Substitutions in a Minibinder Against a Bacteroidota HAD Family Hydrolase

The target is a HAD family hydrolase from Bacteroidota, and the sequence shown may be one domain of it.

Target sequence: MVISFDLDDLLIPGTKKFDTESQNLFQKITGVEKIRKGTIALFRELRERGHSIYIYTSSYRKQSSINFIFKSHGIPVDFAINRQIHNKELKERKNISSKLPSAFGIDLHIDDSDGVAIEGERFNFRIIIIKEDDCNWIKSILNKI

Starting binder, 91 residues: QKKKKLDEYEEEVYKKLKKLDDDEREEFMEEYKEYLEQFKKDDDGDGDDDSDDGGIGEEDREELMKEFEELFKIFMKIMERLFKEFERRLQ

A model of the two together, with the target as the first chain:
């Protein structure tokens, strides 16, 4: 499957907080952004199962910045979709939803926003909602694939 | 404005590196080597693919490569300052 993940407030702390992966000395010194605890194990398991991993964010973060974060944690992603790429691909349809995973060949999208879950029902794309206080979020995802 | 922000980042990292003891510097250098090897492997990859899968366009791929090169230059610049500081403390 092609599985996509939201970025901010799902994998990267922002207004929502959660435990993060331990940083090595290089990451501490260079200031690589922290990622949610369990992300490394989850991404490795998904790859071992033969899945593709995308990032799909509604932010304008540059693709290279997104790729740098995950590559620096040893878990590079296959593709990063930011708002610019979303707008470019959807063109006239760019405002029908905040995210449209089906337009990018995504089979499952992981997000923290209930609004995106409503969009999933409306536009018929599969979504799993993970909240910041979910300590078993990896199992929740792996049980549904 | 972008250059000013990069200079401030480099100085902040440099200050952190100067505070390291000898064991921490050795650990950092090992982790840096691993980081460089990771980026070299991706740069050596065959990214030239004629198949059209409806993925990212050629323009978007080119933009990604430019951003990647800029980040690498920043790290190389920081590492040059580190090696000079290391050599300065002793030969």
């Amino acid at each position: 499957m092609v599985i996509s993940f939201d970025l901010d407030d799902l994998l990267i702390p922002g207004t929502k907080k959660f435990d993060t992966e331990s940083q090595n000395l290089f990451q501490k010194i260079t200031g690589v952004e922290k990622i949610r605890k369990g992300t490394i194990a989850l991404f490795r398991e998904l790859r071992e199962r033969g899945h593709s991993i995308y990032i799909y964010t509604s932010s304008y973060r540059k693709q290279s910045s997104i790729n740098f974060i995950f590559k620096s944690h040893g878990i590079p992603v296959d593709f990063a979709i930011n708002r610019q790429i979303h707008n470019k691909e959807l063109k006239e349809r760019k405002n029908i939803s905040s995210k449209l995973p089906s337009a990018f060949g995504i089979d499952l999208h992981i997000d923290d926003s209930d609004g995106v879950a409503i969009e999933g029902e409306r536009f018929n794309f599969r979504i799993i909602i993970i909240k910041e206080d979910d300590c078993n979020w990896i199992k929740s995802i792996l049980n549904k694939i | 404005q972008k250059k000013k922000k990069l200079d401030e980042y480099e100085e902040e990292v440099y200050k952190k590196l100067k505070k390291l003891d000898d064991d921490e510097r050795e650990e950092f250098m090992e982790e840096y080597k691993e980081y460089l090897e990771q980026f070299k492997k991706d740069d050596d990859g065959d990214g030239d693919d004629d198949s059209d899968d409806g993925g990212i366009g050629e323009e978007d791929r080119e933009e990604l490569m430019k951003e990647f090169e800029e980040l690498f230059k920043i790290f190389m610049k920081i590492m040059e300052r580190l090696f000079k500081e290391f050599e300065r403390r002793l030969q």

All structures and all effects on binding described here are computed by a structure prediction model; none has been measured in a laboratory.

Q: Step 1 makes one substitution in the starting binder, Y to F at position 9, in the first helix. Assuming this variant were built, would it beat the starting design at binding the target?

A: Probably not; it is predicted to fall short, so the starting design stays the running best. The model settles on no reliable pose for either version, so contacts cannot explain the result. The substitution removes only a hydroxyl group, which hints that this group matters.

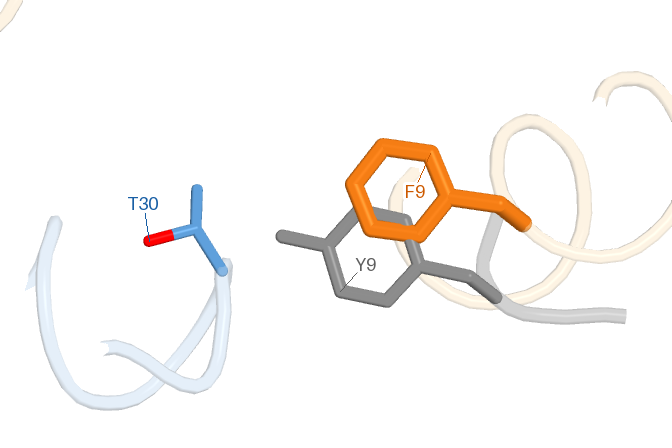
Y to F at position 9, near T30 of the target, with the old side chain gray, the new one orange and the target's residues blue. The close-ups each come from a single predicted structure, whose polar contacts are dashed; the text follows the consensus of the predictions, so the two can differ.

Q: Step 2 returns to the running best and makes the substitution F to Q at position 75, in the third helix. Describe the predicted binding consequence.

A: None. The variant is predicted to rank about level and is not carried forward. The starting pose is too uncertain to say what F75 does; in the variant, Q75 only grazes the target's F26 and F68. Trading an aromatic ring for a polar chain brings no predicted benefit here.

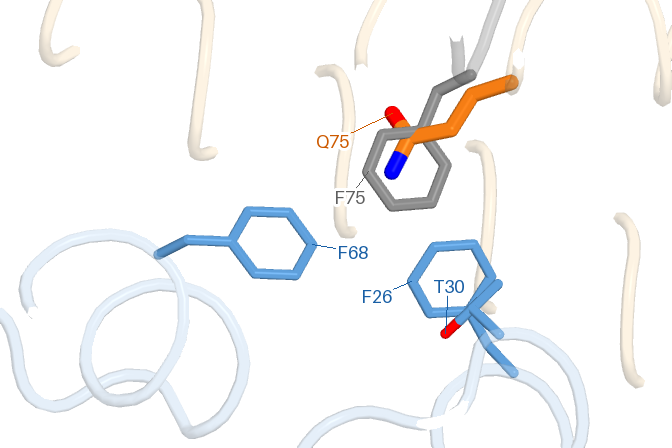
F to Q at position 75, with F26, T30 and F68 of the target.

Q: Step 3 pairs two substitutions on the running best: Y to F at position 9 and D to A at position 42, which lies in a loop. Is the pair a help, a hindrance, or neither for binding the target?

A: A hindrance, by prediction, and the running best stands. Neither version has a dependable pose, so there are no contacts to compare. Y9F also ranks worse by itself, but this pair cannot show what the loss of charge at position 42 contributes.

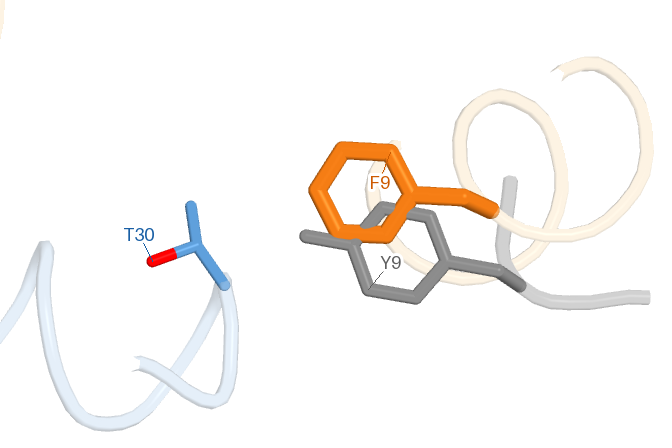
Y to F at position 9, from the step that also changes position 42, near T30 of the target.

Q: Step 4 makes the substitution F to Y at position 28, in the second helix. If it were built, would this variant beat the running best at binding the target?

A: Probably not; the prediction puts it behind, and F28 is kept. The pose is unsettled before and after, so the contacts are silent. One possible reason is that the added hydroxyl makes the side chain more polar than this position favors.

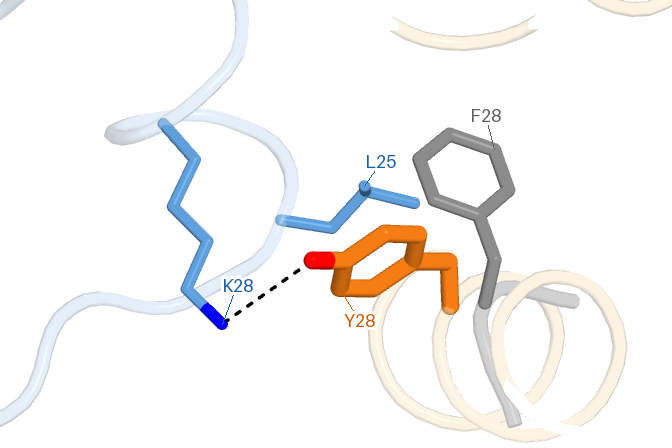
F to Y at position 28, with the old binder laid onto the new pose, beside L25 and K28 of the target.

Q: Step 5 tries F to H at the same position 28. What is the predicted binding consequence?

A: Decline. The running best is again unchanged. No trustworthy contacts are available on either side of the comparison. H is also more polar than F, so this result fits the same inference: position 28 seems to prefer a purely hydrophobic ring.

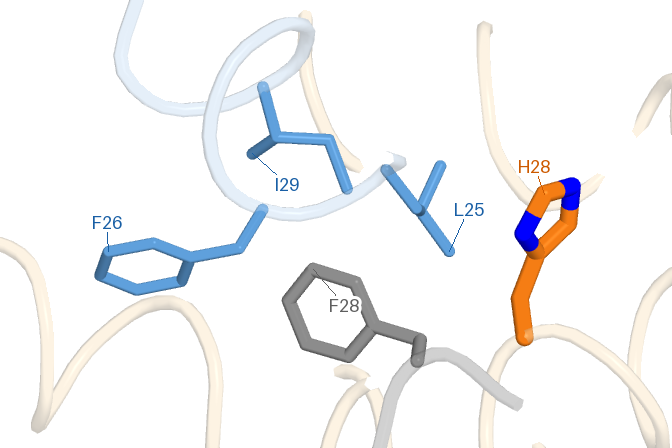
F to H at position 28, with L25, F26 and I29 of the target.

Q: Step 6 makes the substitution E to Q at position 24, in the second helix. A help, a hindrance, or neither?

A: Neither, really; the two designs are predicted to be about even, and E24 stays. The old contacts cannot be read with confidence, and Q24 makes only slight contact with the target's L25. Removing the negative charge appears to matter little here.

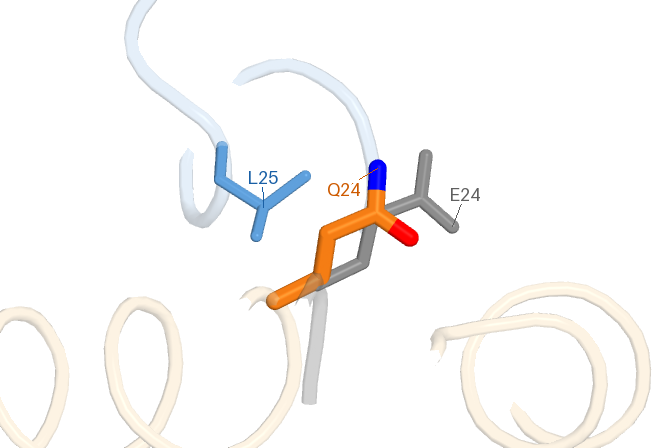
E to Q at position 24, near L25 of the target.

Q: Step 7 goes back to position 9, this time with Y to A. Assuming the variant were built, would it outdo the running best?

A: Probably not; it is expected to bind less well, and Y9 is kept. There is still no firm pose to compare. A removes the ring as well as the hydroxyl, so the result agrees with the earlier one at this position without separating the two losses.

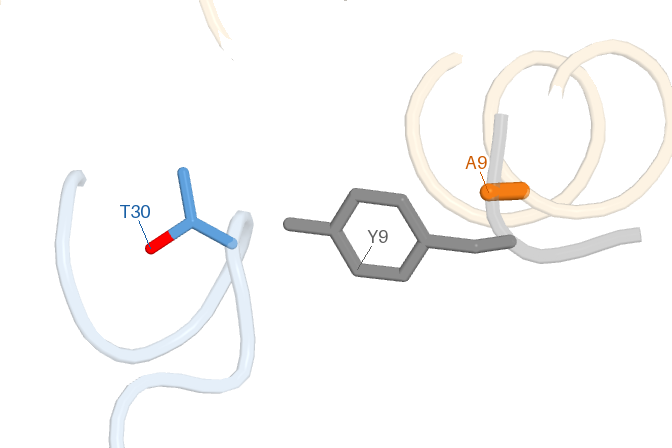
Y to A at position 9, near T30 of the target.

Q: Step 8 combines E to Q at position 31, in the second helix, with I to F at position 56, in the third. Describe the predicted binding consequence.

A: Improvement. Both substitutions are carried forward in a new running best. Contacts can now be read: Q31 lies against the target's N24 and F26 and its side chain hydrogen-bonds to the backbone of L25 and F26, while F56 rests on Q63. An uncharged polar chain and a larger hydrophobic one may both suit their places, but the pair does not show which matters more.

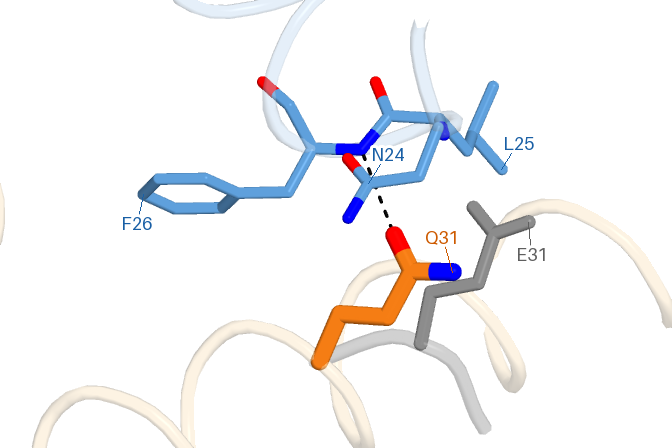
E to Q at position 31, with N24, L25 and F26 of the target.

Q: Step 9 makes the substitution Y to F at position 35, in the second helix of the new running best. A help, a hindrance, or neither?

A: A help, according to the prediction, and F35 is carried forward. Y35 touches F26 and S72 and hydrogen-bonds to N24 and to the backbone of S72. F35 gives up those bonds but keeps both neighbors and adds F68. Elsewhere, E63 loses its salt bridge with K62. A likely reason for the gain is that a plain ring suits the aromatic F26 and F68 better than one carrying a hydroxyl.

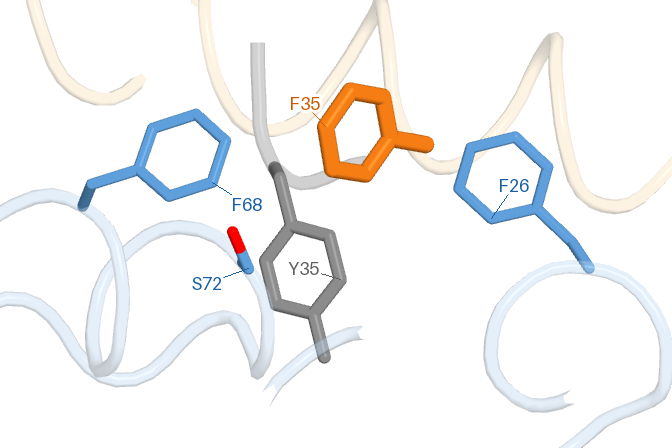
Y to F at position 35, with the old binder laid onto the new pose, beside F26, F68 and S72 of the target.

Q: Step 10 makes the substitution L to M at position 20, in a loop. Would the resulting variant, if built, beat the running best?

A: Probably not; it is predicted to fall far short, and L20 stays. The direct contacts do not explain this, since L20 and M20 both touch the target's L25 and I29. Other contacts shift: Q38 leaves G74 and F75 leaves F26, while F56 gains F104. Whether those shifts cause the drop is unclear.

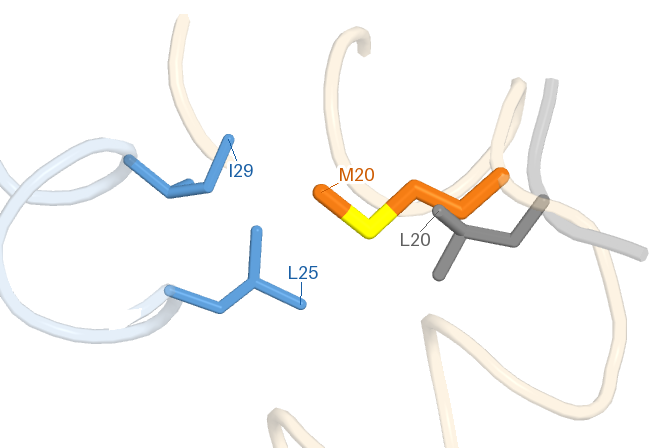
L to M at position 20, with the old binder laid onto the new pose, beside L25 and I29 of the target.

Q: Step 11 makes the substitution D to F at position 60, in the third helix. What is the predicted binding consequence?

A: Improvement, and a large one; F60 joins the running best. D60 forms a salt bridge with the target's K88. F60 loses it but reaches F79, I85 and K88, and its backbone hydrogen-bonds to Q63. F56 also gains E89 and F104. The gain plausibly comes from a large hydrophobic side chain meeting F79 and I85, which a charged one suits poorly.

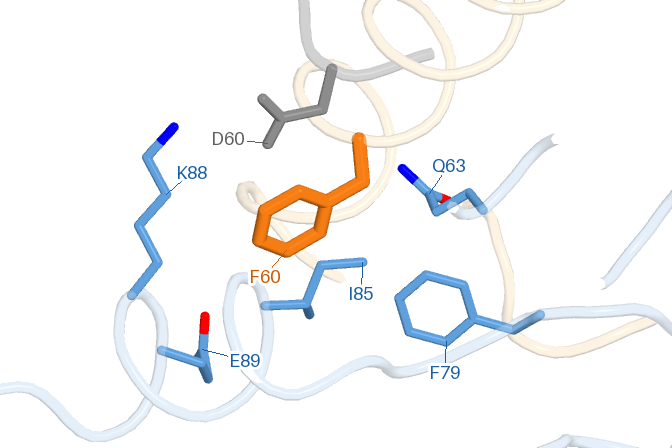
D to F at position 60, with Q63, F79, I85, K88 and E89 of the target.

Q: Step 12 combines L to I at position 17, in the first helix, with F to M at position 39, in the second. A help, a hindrance, or neither?

A: Neither, really; the prediction is about level, and neither substitution is kept. Position 17 still touches I29 and position 39 still touches K71. Each exchange swaps one hydrophobic side chain for another, which may be why little changes.

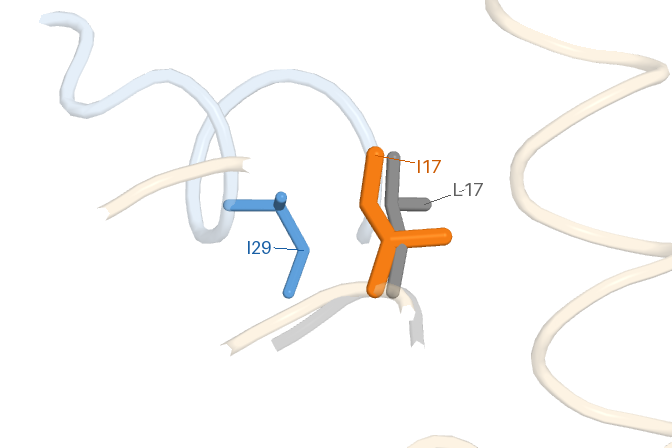
L to I at position 17, near I29 of the target.

Q: Step 13 combines E to M at position 12 with K to R at position 16, both in the first helix. If built, would this variant surpass the running best?

A: Probably not; it is predicted to be far weaker, and both original residues stay. E12 has no lasting contact, and M12 only brushes I29 and T30. K16 rests on I29; R16 does too, and adds hydrogen bonds to the backbone of K28 and I29. Yet F60 loses its backbone bond to Q63 and its contacts with I85 and K88, which may outweigh the local gains. The pair leaves the blame undivided.

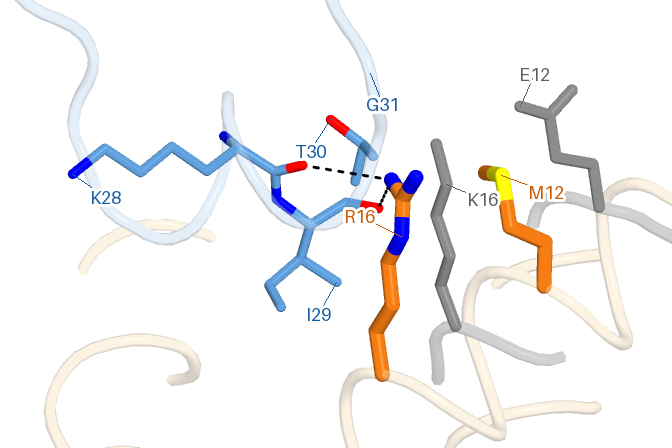
E to M at position 12 and K to R at position 16, with K28, I29, T30 and G31 of the target.

Q: Step 14 combines K to E at position 5, in the first helix, with L to N at position 64, in the third. Describe the predicted binding consequence.

A: Decline, and a steep one; the running best is unchanged. Position 5 has no steady contact either way. L64 touches Q63, S64 and N67, whereas N64 keeps only N67, adding a hydrogen bond to it. F60 again loses Q63's backbone bond, I85 and K88. The smaller, polar N may cover this patch less well, though the two substitutions were not tested apart.

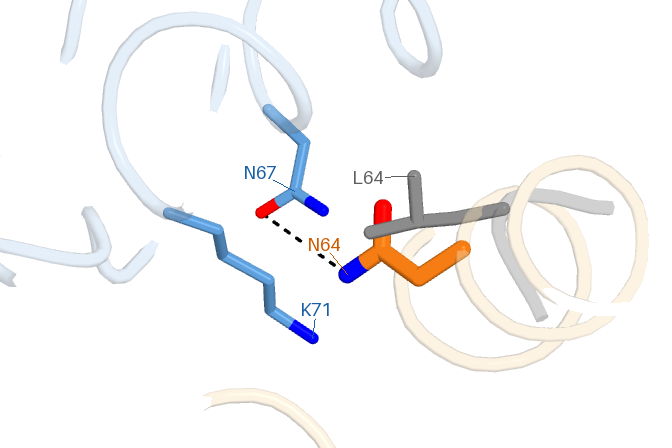
L to N at position 64, with the old binder laid onto the new pose, beside N67 and K71 of the target.

Q: Step 15 combines Q to S at position 38 with F to V at position 39, both in the second helix. A help, a hindrance, or neither?

A: A hindrance, and a large one by prediction; neither is carried forward. Q38's side chain hydrogen-bonds to the backbone of K71, but the shorter S38 has no steady contact. F39 lies on K71, which V39 scarcely meets. F35 also leaves K71, and F60 loses its bond to Q63 and its contact with I85. Shorter side chains probably reach the target less well here, but the shares of the two cannot be separated.

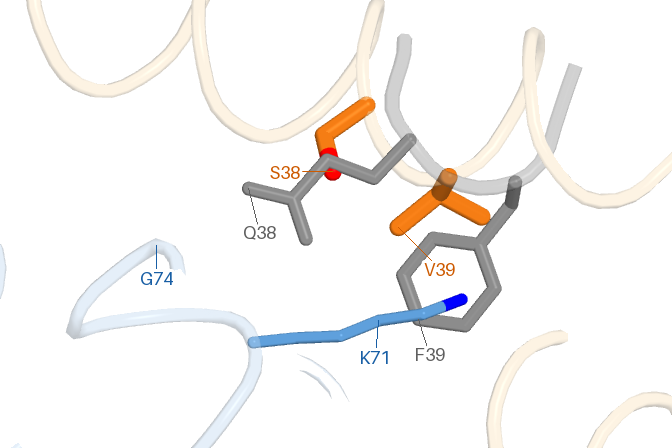
Q to S at position 38 and F to V at position 39, with K71 and G74 of the target.

Q: Step 16 repeats Y to F at position 9, now on the much-changed running best. Would this variant, if built, bind better?

A: Probably not; it is predicted to be far worse, and Y9 stays. Y9 touches T30 and its side chain hydrogen-bonds to that residue's backbone; F9 keeps the touch and loses the bond. F60 also gives up its Q63 bond, I85 and K88. The missing hydroxyl is the likely origin of the loss.

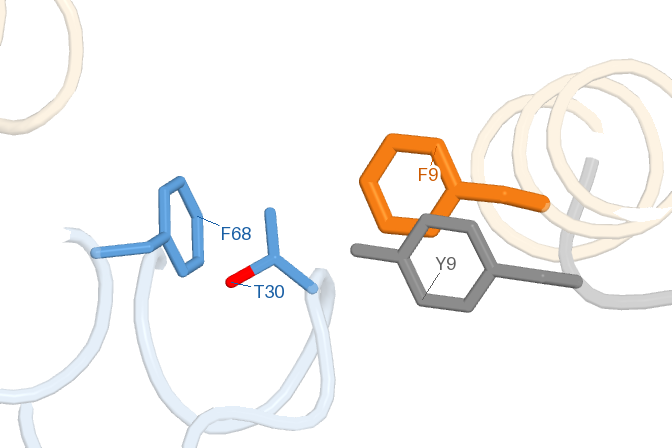
Y to F at position 9, with T30 and F68 of the target.

The overall best is the design from step 11, which carries E31Q, I56F, Y35F and D60F and is predicted to bind far better than the starting binder.

Final binder: QKKKKLDEYEEEVYKKLKKLDDDEREEFMEQYKEFLEQFKKDDDGDGDDDSDDGGFGEEFREELMKEFEELFKIFMKIMERLFKEFERRLQ

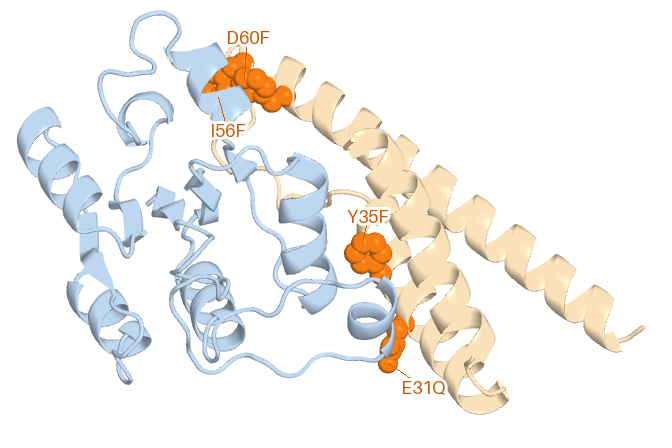
The whole final complex, with the target pale blue, the binder pale orange, and the side chains that differ from the start shown as orange spheres.

What does this target want from a binder? The predictions favor hydrophobic rings at three places. F60, against F79, I85 and K88, brings the largest gain. F35 sits against F26, F68, K71 and S72, and there the plain ring is preferred to Y. F28 meets L25, F26 and I29 in the final model, and both more polar replacements rank worse. F56, near F79, E89 and F104, fits the same pattern, but it arrived together with Q31.

Polar groups are favored where they meet the target's backbone: Y9 at T30, with every replacement tried ranking worse, and probably Q31 at L25 and F26 and Q38 at K71, each tested only in a pair. A hydrogen bond is no guarantee, though: Y35 gives up two and the prediction improves.

The predictions advise against a charge at position 60, loss of the hydroxyl at position 9, and even the mild change from L to M at position 20. Shortening positions 38 and 39 together, or making 64 polar alongside a change at 5, also looks costly. Position 39 seems to accept M, at least beside I17. Finally, watch F60 whatever is changed: in all four steep declines after it arrives, it loses its backbone bond to Q63 and its contact with I85, even when the substitution lies in another helix.